# Mutating a minibinder against chorismate mutase

A methionine stands out on one helix of the target, a chorismate mutase from Synechococcales, where its flexible, nonpolar side chain meets aromatic rings from a 79-residue minibinder. The complexes described here are computer models, and every binding outcome is a prediction drawn from them rather than a measurement.

Target sequence, possibly one domain of the enzyme: MAVELKDRVIDDLRACRSRADLVALDERMAVDHRDKPLHRVICEALRDRTIAPVEAARWLATLMDHRNQQLTACLNLTCQV

Starting binder: SKEALKEEFKALAESDDPEELFIKGYRAIKAFLRMMGEIEEEEPPNEKALIKQSKEYDEDSKELAKILMKYLAEELEAQ

The two are predicted to dock like this:
């Protein structure tokens, strides 16, 4: 059931203690549910009032930070090595 | 400030430029979290990487980002 999946994902989100936990969850969603990425679950939960705006903002900002750092690392690899 | 940030969220909720929405939205969200004490001062984002990120932004994500901007503005207004 879609409602059951959403509730489980929200529980998983609230269990995350670090950027690495959240990134691992995001990657798992991409493998298990390609048509429903984690950021969409977060925003739909926000629309439904299941999560607070501060929670959504924190999770989304962390995912955005991770993506930014991945792309930055690609740009800077020649400088690091 | 709180007032400036609230007005920024309101403006972003009505934005028709997805790249601008993404970039300004990201910065506004970080400012909000810093104001709320949820994060501390961190290294600024890489701007070239941020522009690349914004080009991965699709229409579904634009609609969802606007909902977040609207709710964050309402959160600040209630205070």
């Amino acid at each position: 059931m879609a409602v059951e999946l959403k509730d489980r994902v929200i529980d998983d989100l609230r269990a995350c203690r670090s950027r690495a936990d959240l990134v691992a969850l995001d990657e798992r969603m991409a493998v298990d549910h390609r048509d429903k990425p984690l950021h969409r679950v977060i925003c739909e939960a926000l629309r439904d009032r299941t999560i607070a705006p501060v929670e959504a903002a924190r999770w989304l900002a962390t995912l955005m930070d991770h993506r930014n750092q991945q792309l930055t690392a690609c740009l800077n690899l020649t400088c690091q090595v | 400030s709180k007032e400036a940030l609230k007005e920024e969220f309101k403006a972003l909720a009505e934005s028709d430029d997805p790249e601008e929405l993404f970039i300004k939205g990201y910065r506004a969200i970080k400012a909000f979290l810093r104001m709320m004490g949820e994060i501390e001062e961190e290294e600024p984002p890489n701007e070239k990487a941020l522009i690349k990120q914004s080009k991965e932004y699709d229409e579904d994500s634009k609609e969802l980002a606007k909902i977040l901007m609207k709710y964050l503005a309402e959160e600040l207004e209630a205070q």

Each step mutates the parent, the best binder so far. Mutations are always in the binder, which meets the target through helices 2, 3 and 4 and the loop after helix 2.

## Step 1: Y26W+L68T

On helix 2, Y26 lies against target M64 and hydrogen-bonds to D65; on helix 4, L68 touches target L46. What do tryptophan and threonine do here?

The pair is predicted to be neutral, so the parent stays. W26 keeps the M64 contact and the hydrogen bond, plausibly because its ring also carries a donor, and T68 still reaches L46.

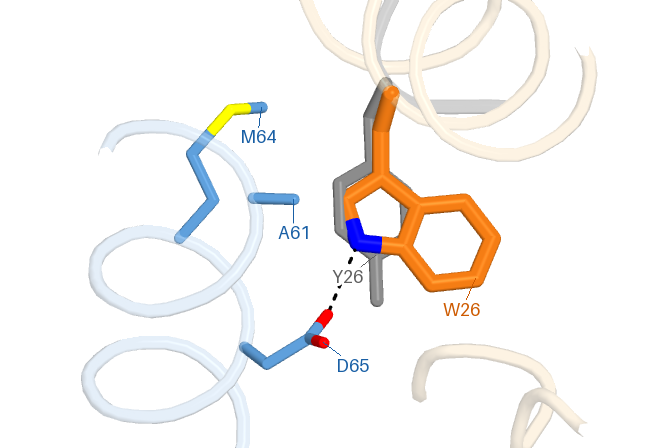
Y26W beside target A61, M64 and D65, with the old side chain gray, the new one orange and target residues blue. Throughout, dashed lines are the polar contacts of just the one model drawn; some don't hold up in repeat predictions, and the text doesn't count them.

## Step 2: F22R+A49R

F22 on helix 2 covers target M64, and A49 on helix 3 meets target L71. What if both become arginine?

Predicted binding is weaker, and both are dropped. R22 only grazes M64, while R49 hydrogen-bonds to target T72. Binder N46 and Q53 lose hydrogen bonds, so the new polar contact probably fails to repay the disruption.

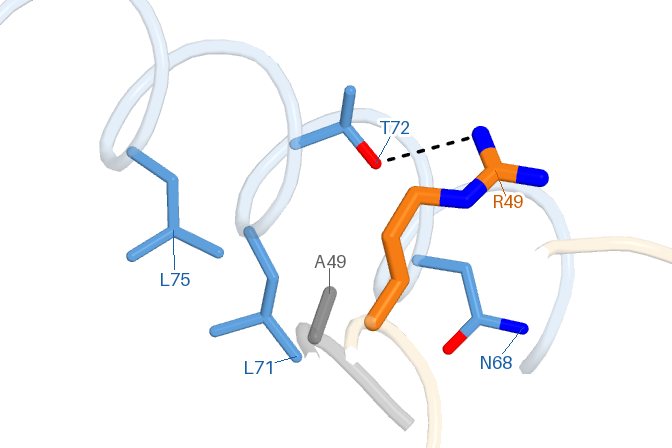
A49R with target N68, L71, T72 and L75.

## Step 3: E40K

Loop residue E40 has no lasting contact with the target. Does reversing its charge matter?

The modelled interaction hardly changes, and the parent stands. K40 finds no partner either, which may explain the indifference.

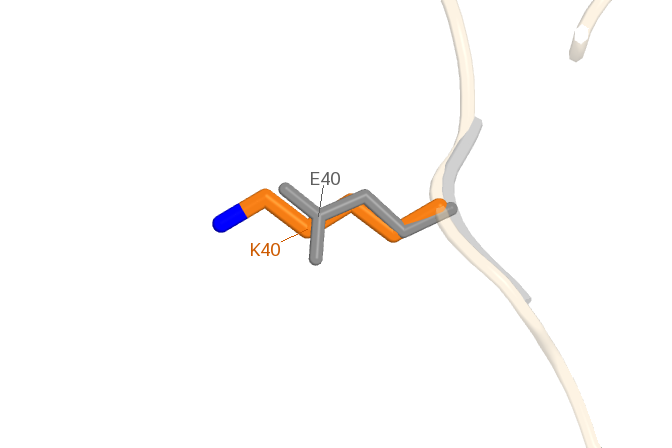
E40K, with no target residue near enough to draw.

## Step 4: P45L+E56D

P45 in the loop brushes target N68, and E56 on helix 3 forms a salt bridge with target R67. How do leucine and a shorter acid fare?

Together they are predicted to be neutral and are not kept. L45 settles against N68, while D56 loses the bridge. These effects may cancel, or both may be small.

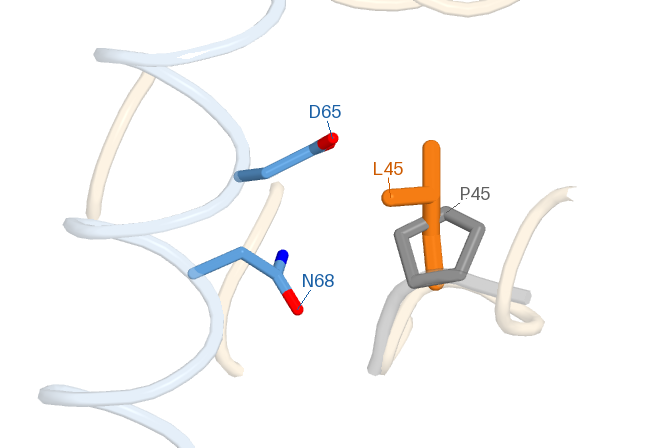
P45L near target D65 and N68.

## Step 5: E38A

Loop residue E38 touches target V54 and shares a backbone hydrogen bond with R58. What follows from trimming it to alanine?

Predicted binding stays level, and E38 remains. A38 rests against R58 without the earlier contacts, suggesting that they are replaceable.

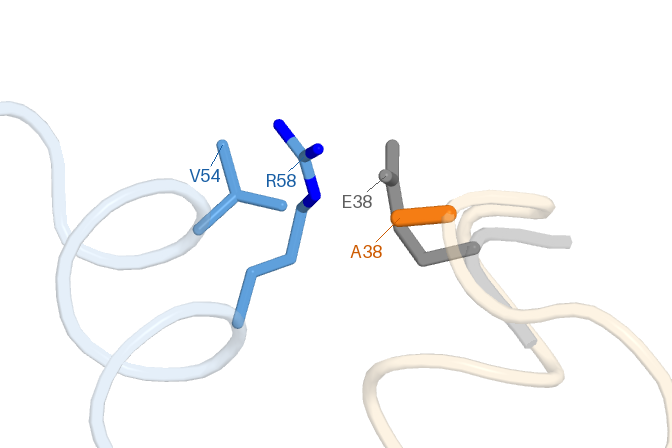
E38A with target V54 and R58.

## Step 6: I67Q

I67 on helix 4 leans on target R47. What does a polar glutamine do in its place?

The mutation is predicted to be neutral and is set aside. Q67 makes no steady contact, so isoleucine seems to contribute little here.

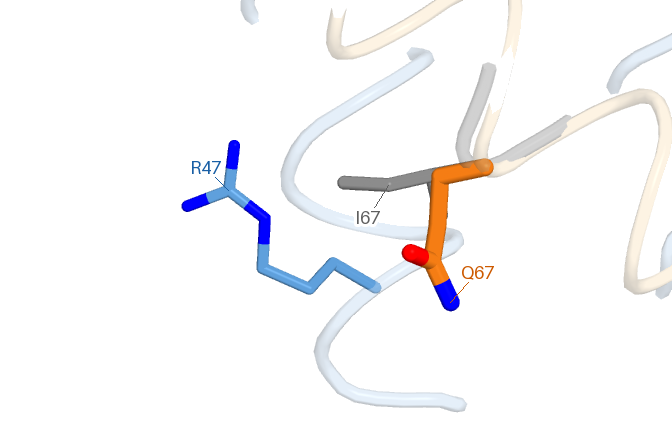
I67Q beside target R47.

## Step 7: K48R+I67L

K48 on helix 3 skims target L75, and I67 still meets target R47. Do two conservative replacements make a difference?

They are predicted to improve binding, and this design becomes the parent. R48 remains peripheral, but L67 reaches target L46 as well as R47. Nearby, binder E63 gains contact with target C43 and a salt bridge to R47, while binder L64 trades target R40 for H39. Leucine branches farther from the backbone than isoleucine and may seat the helix better, although neither mutation is tested alone.

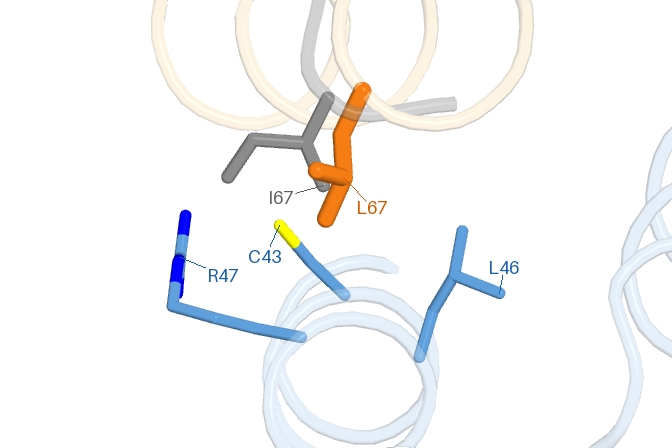
I67L with target C43, L46 and R47.

## Step 8: Q53W+L72M

Q53 on helix 3 sits among target R67, N68 and L71, hydrogen-bonding to N68 and the M64 backbone. L72 on helix 4 touches target P53. What happens with tryptophan and methionine?

Predicted binding is far weaker, so the pair is discarded. W53 contacts M64, R67 and L71 but makes none of glutamine's hydrogen bonds. M72 adds target A57, and binder E63 loses its bridge. A bulky ring replacing a well-placed amide is a likely cause, though it is not isolated.

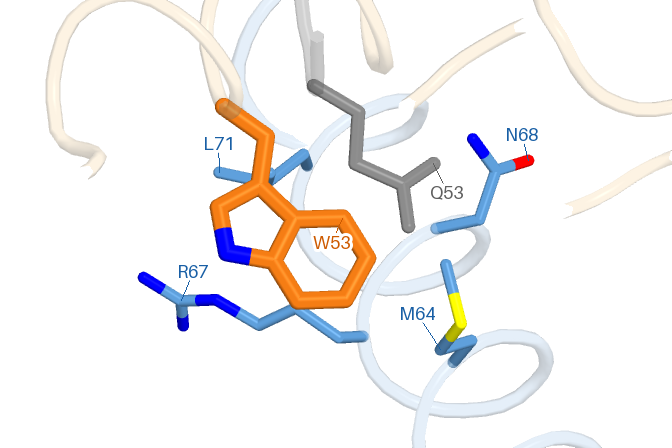
Q53W among target M64, R67, N68 and L71.

## Step 9: N46Q+L64F

Loop residue N46 touches target T72 and has a backbone hydrogen bond with N68. L64 on helix 4 nestles among target H39, I42, C43 and L60. What comes of enlarging both?

The combination is predicted to be deleterious and is dropped. Q46 preserves its contacts, whereas F64 leaves H39 and I42 for target L46. Binder L67 loses L46 and E63 loses its bridge, suggesting that the ring crowds its neighbours.

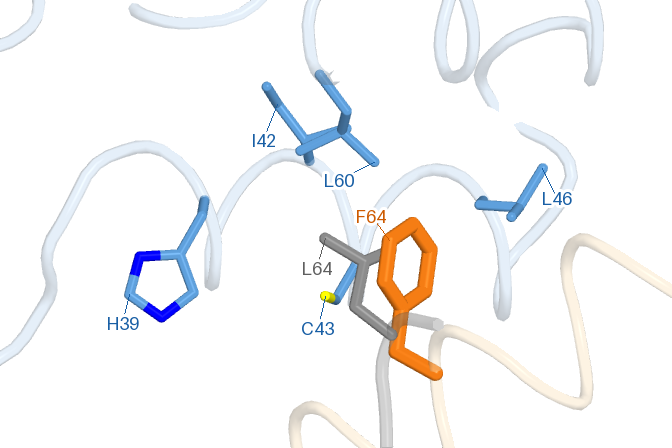
L64F with target H39, I42, C43, L46 and L60.

## Step 10: Y26S

Y26 spans target M64 and D65, hydrogen-bonding to the latter. How does a small serine compare?

Predicted binding is about the same, and the parent is retained. S26 touches only M64, so the hydrogen bond appears dispensable.

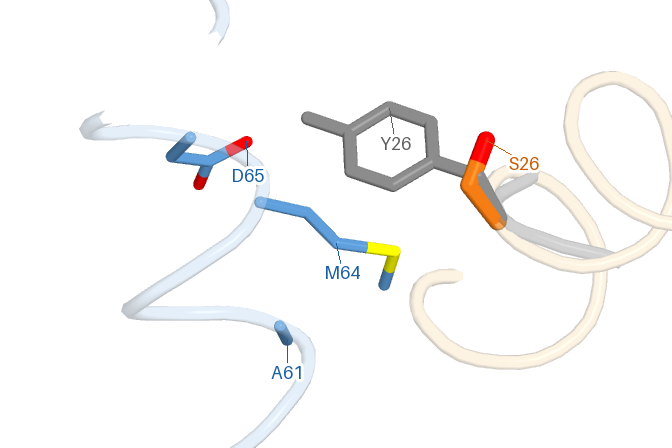
Y26S near target A61, M64 and D65.

## Step 11: E42H+L67Q

Loop residue E42 sits near target D65, another negative charge, while L67 contacts target L46 and R47. What is the effect of histidine and glutamine?

The modelled interaction gets weaker, and neither is kept. H42 removes the charge pairing but finds no partner. Q67 hydrogen-bonds to R47 yet lets go of L46, and the E63 bridge disappears. Glutamine may cost more than in step 6 because there is now a better-fitting leucine to lose, though E42H could contribute.

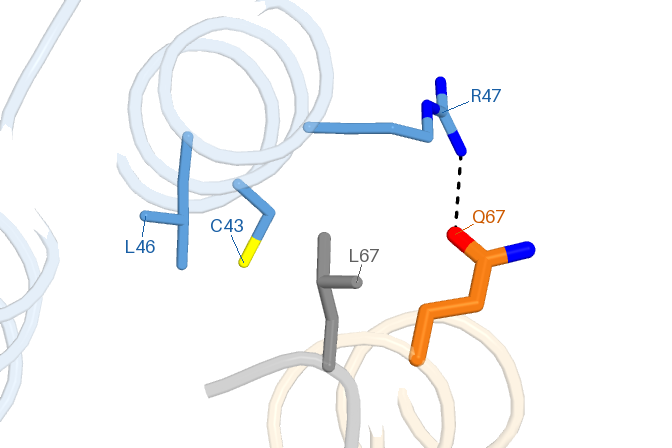
L67Q beside target C43, L46 and R47.

## Step 12: Q53E+L68M

Q53 hydrogen-bonds to target N68 and the M64 backbone, and L68 lies among target L46, P53, A56 and A57. How do the similarly sized glutamate and methionine behave?

They are predicted to impair binding, leaving the parent in place. E53 loses the hydrogen bonds, M68 exchanges P53 for target L60, and the E63 bridge goes. Charged glutamate cannot donate a hydrogen bond to a backbone carbonyl, which may account for part of the loss.

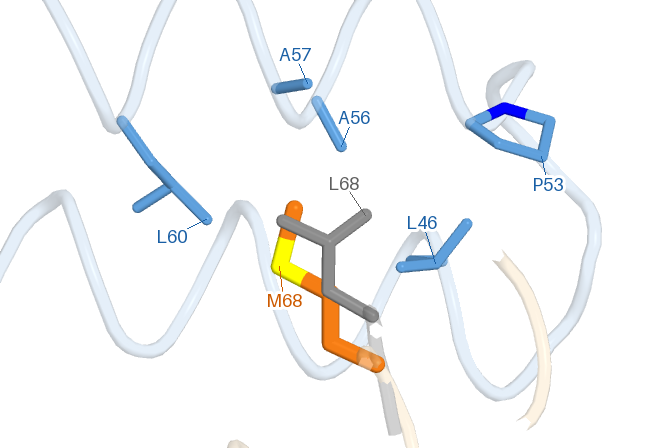
L68M among target L46, P53, A56, A57 and L60.

## Step 13: Y71R

Y71 on helix 4 rests against target L46, R49 and P53. What does arginine make of this spot?

The mutation is predicted to be beneficial and joins the parent. R71 keeps those contacts and adds hydrogen bonds to the backbone of target L46 and R47. Carbonyls near a helix end often lack partners, and satisfying them probably outweighs repulsion from nearby R49.

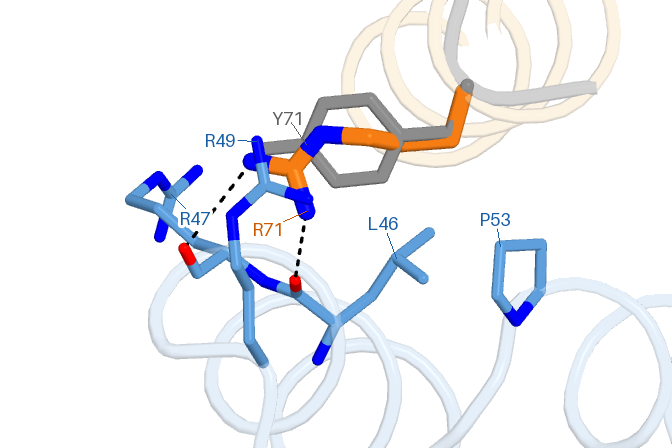
Y71R with target L46, R47, R49 and P53.

## Step 14: E56A

E56 pairs with the positive charge of target R67. What if alanine replaces it?

Predicted binding holds steady, and the parent is unchanged. A56 has no lasting contact, so, as step 4 suggests, this salt bridge seems to add little.

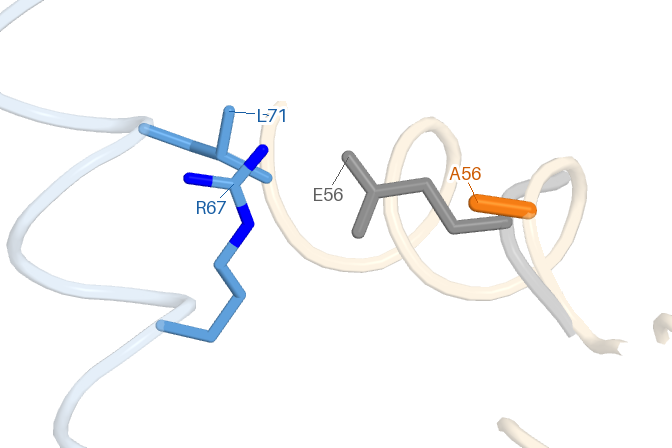
E56A near target R67 and L71.

## Step 15: F22Y

F22 lies over target M64. Does adding a hydroxyl change anything?

The mutation is predicted to be neutral and is not adopted. Y22 still covers M64, presumably because the ring makes the contact.

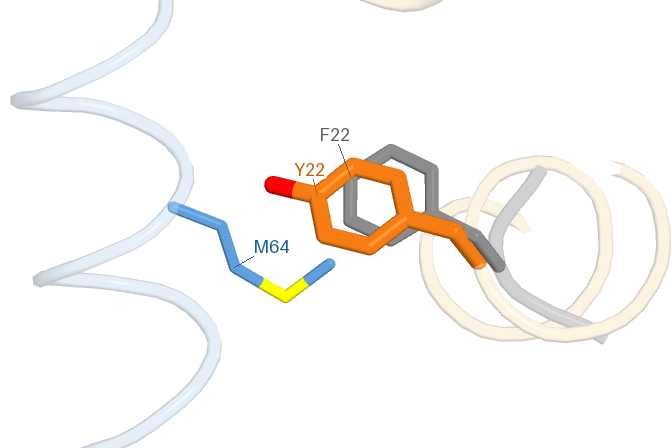
F22Y beside target M64.

## Step 16: S61E+L72M

On helix 4, S61 scarcely reaches target H39, and L72 meets target P53. What do the longer glutamate and methionine bring?

Predicted binding is weaker, so both are left behind. E61 hydrogen-bonds to H39, and M72 touches P53 and A57. However, binder L64 loses H39, and E63 loses C43 and R47. The new bond may draw helix 4 away from a more favorable position.

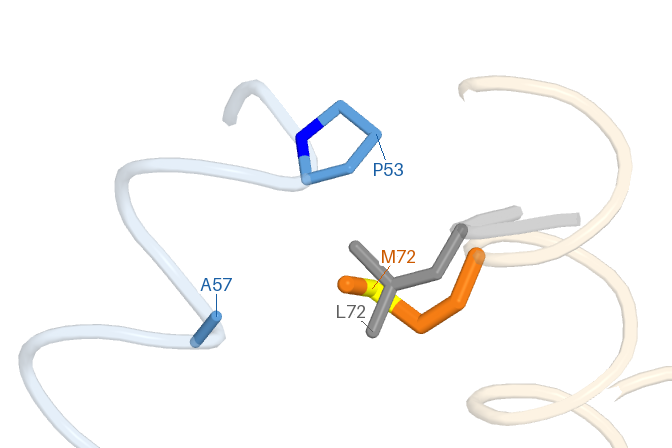
L72M with target P53 and A57.

## Step 17: E56Y+L64I

E56 bridges to target R67, while L64 fits among target H39, I42, C43 and L60. How do tyrosine and isoleucine compare?

This pair is predicted to be deleterious and is discarded. Y56 makes no steady contact, I64 retains only H39 and C43, and the E63 bridge is lost. Since position 56 tolerates alanine, the altered branching at 64 is the likelier cause.

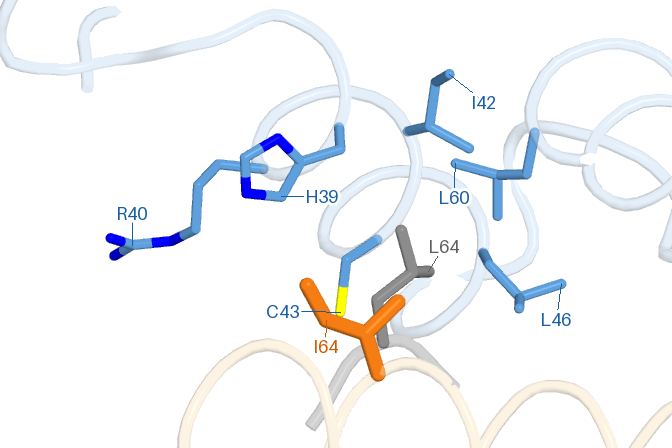
L64I among target H39, R40, I42, C43, L46 and L60.

## Step 18: F22Y+E43P

F22 contacts target M64, and loop residue E43 has no stable partner. What results from combining tyrosine with a backbone-restricting proline?

The modelled interaction is essentially unchanged, and the parent stays. Y22 keeps M64 and P43 remains unengaged, so neither seems to alter the interface.

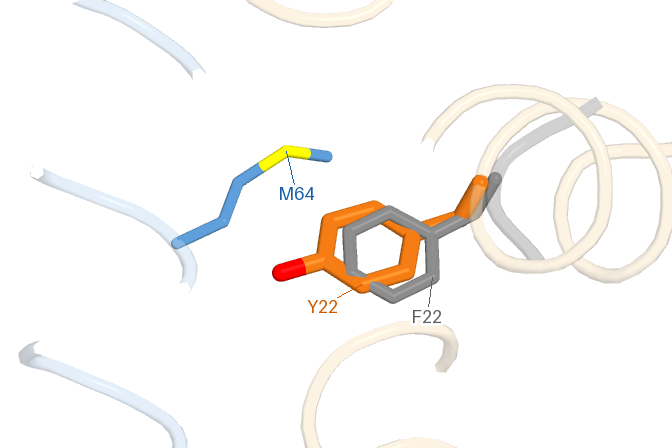
F22Y next to target M64.

## Step 19: S61Q+L72M

S61 lies at the fringe of target H39, and L72 touches target P53. What happens when glutamine accompanies the methionine?

Predicted binding is stronger, and both mutations are kept. Q61 rests against H39, M72 only grazes P53, and binder F32 gains target P53 and A57. The E63 bridge survives. This design differs from that of step 16 only at position 61, so the neutral amide appears to suit this setting better than the acid. The contribution of M72 itself is unresolved.

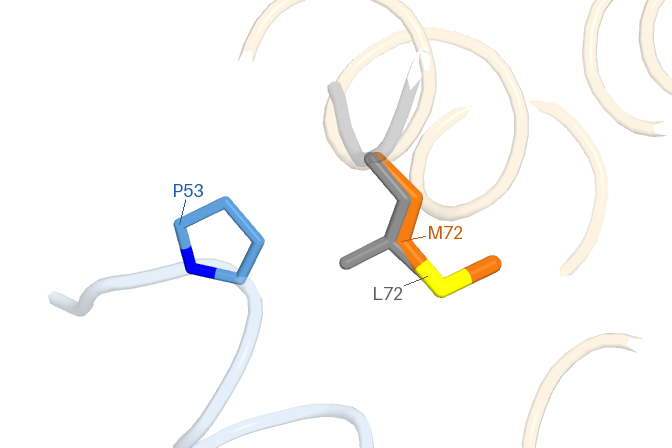
L72M beside target P53.

## The resulting design: K48R+S61Q+I67L+Y71R+L72M

The best design carries the mutations of steps 7, 13 and 19. Its predicted binding is far stronger than that of the starting binder, and its interface is modelled with confidence.

Final binder: SKEALKEEFKALAESDDPEELFIKGYRAIKAFLRMMGEIEEEEPPNERALIKQSKEYDEDQKELAKLLMKRMAEELEAQ

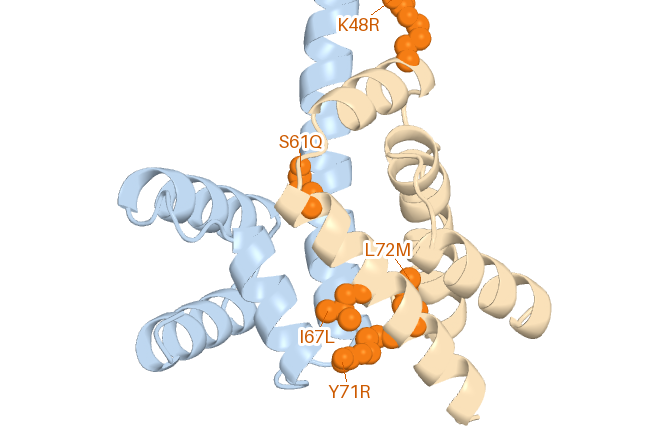
The final complex, with the target pale blue, the binder pale orange and side chains that differ from the start as orange spheres.

## What this target wants from a binder

The predictions favor a closely fitted helix 4, with leucine at 64 among target H39, I42, C43 and L60, and leucines at 67 and 68 against target L46. Around them, they favor glutamine at 61 and arginine at 71, which reaches the target backbone. Binder E63 bridges to target R47 in every improved design, although step 2 gains that bridge too, so it is not sufficient alone.

Elsewhere, the models favor an aromatic ring at binder position 22 over target M64, a small residue at 49 and a hydrogen-bonding glutamine at 53. Positions 26, 38, 40 and 56 tolerate the single mutations tried.

The predictions argue against phenylalanine or isoleucine at 64, an acid at 61, replacing Q53, and arginines at 22 and 49 together, though most of this evidence comes from paired mutations. Above all, they discourage adding a polar contact at the expense of the packing around it.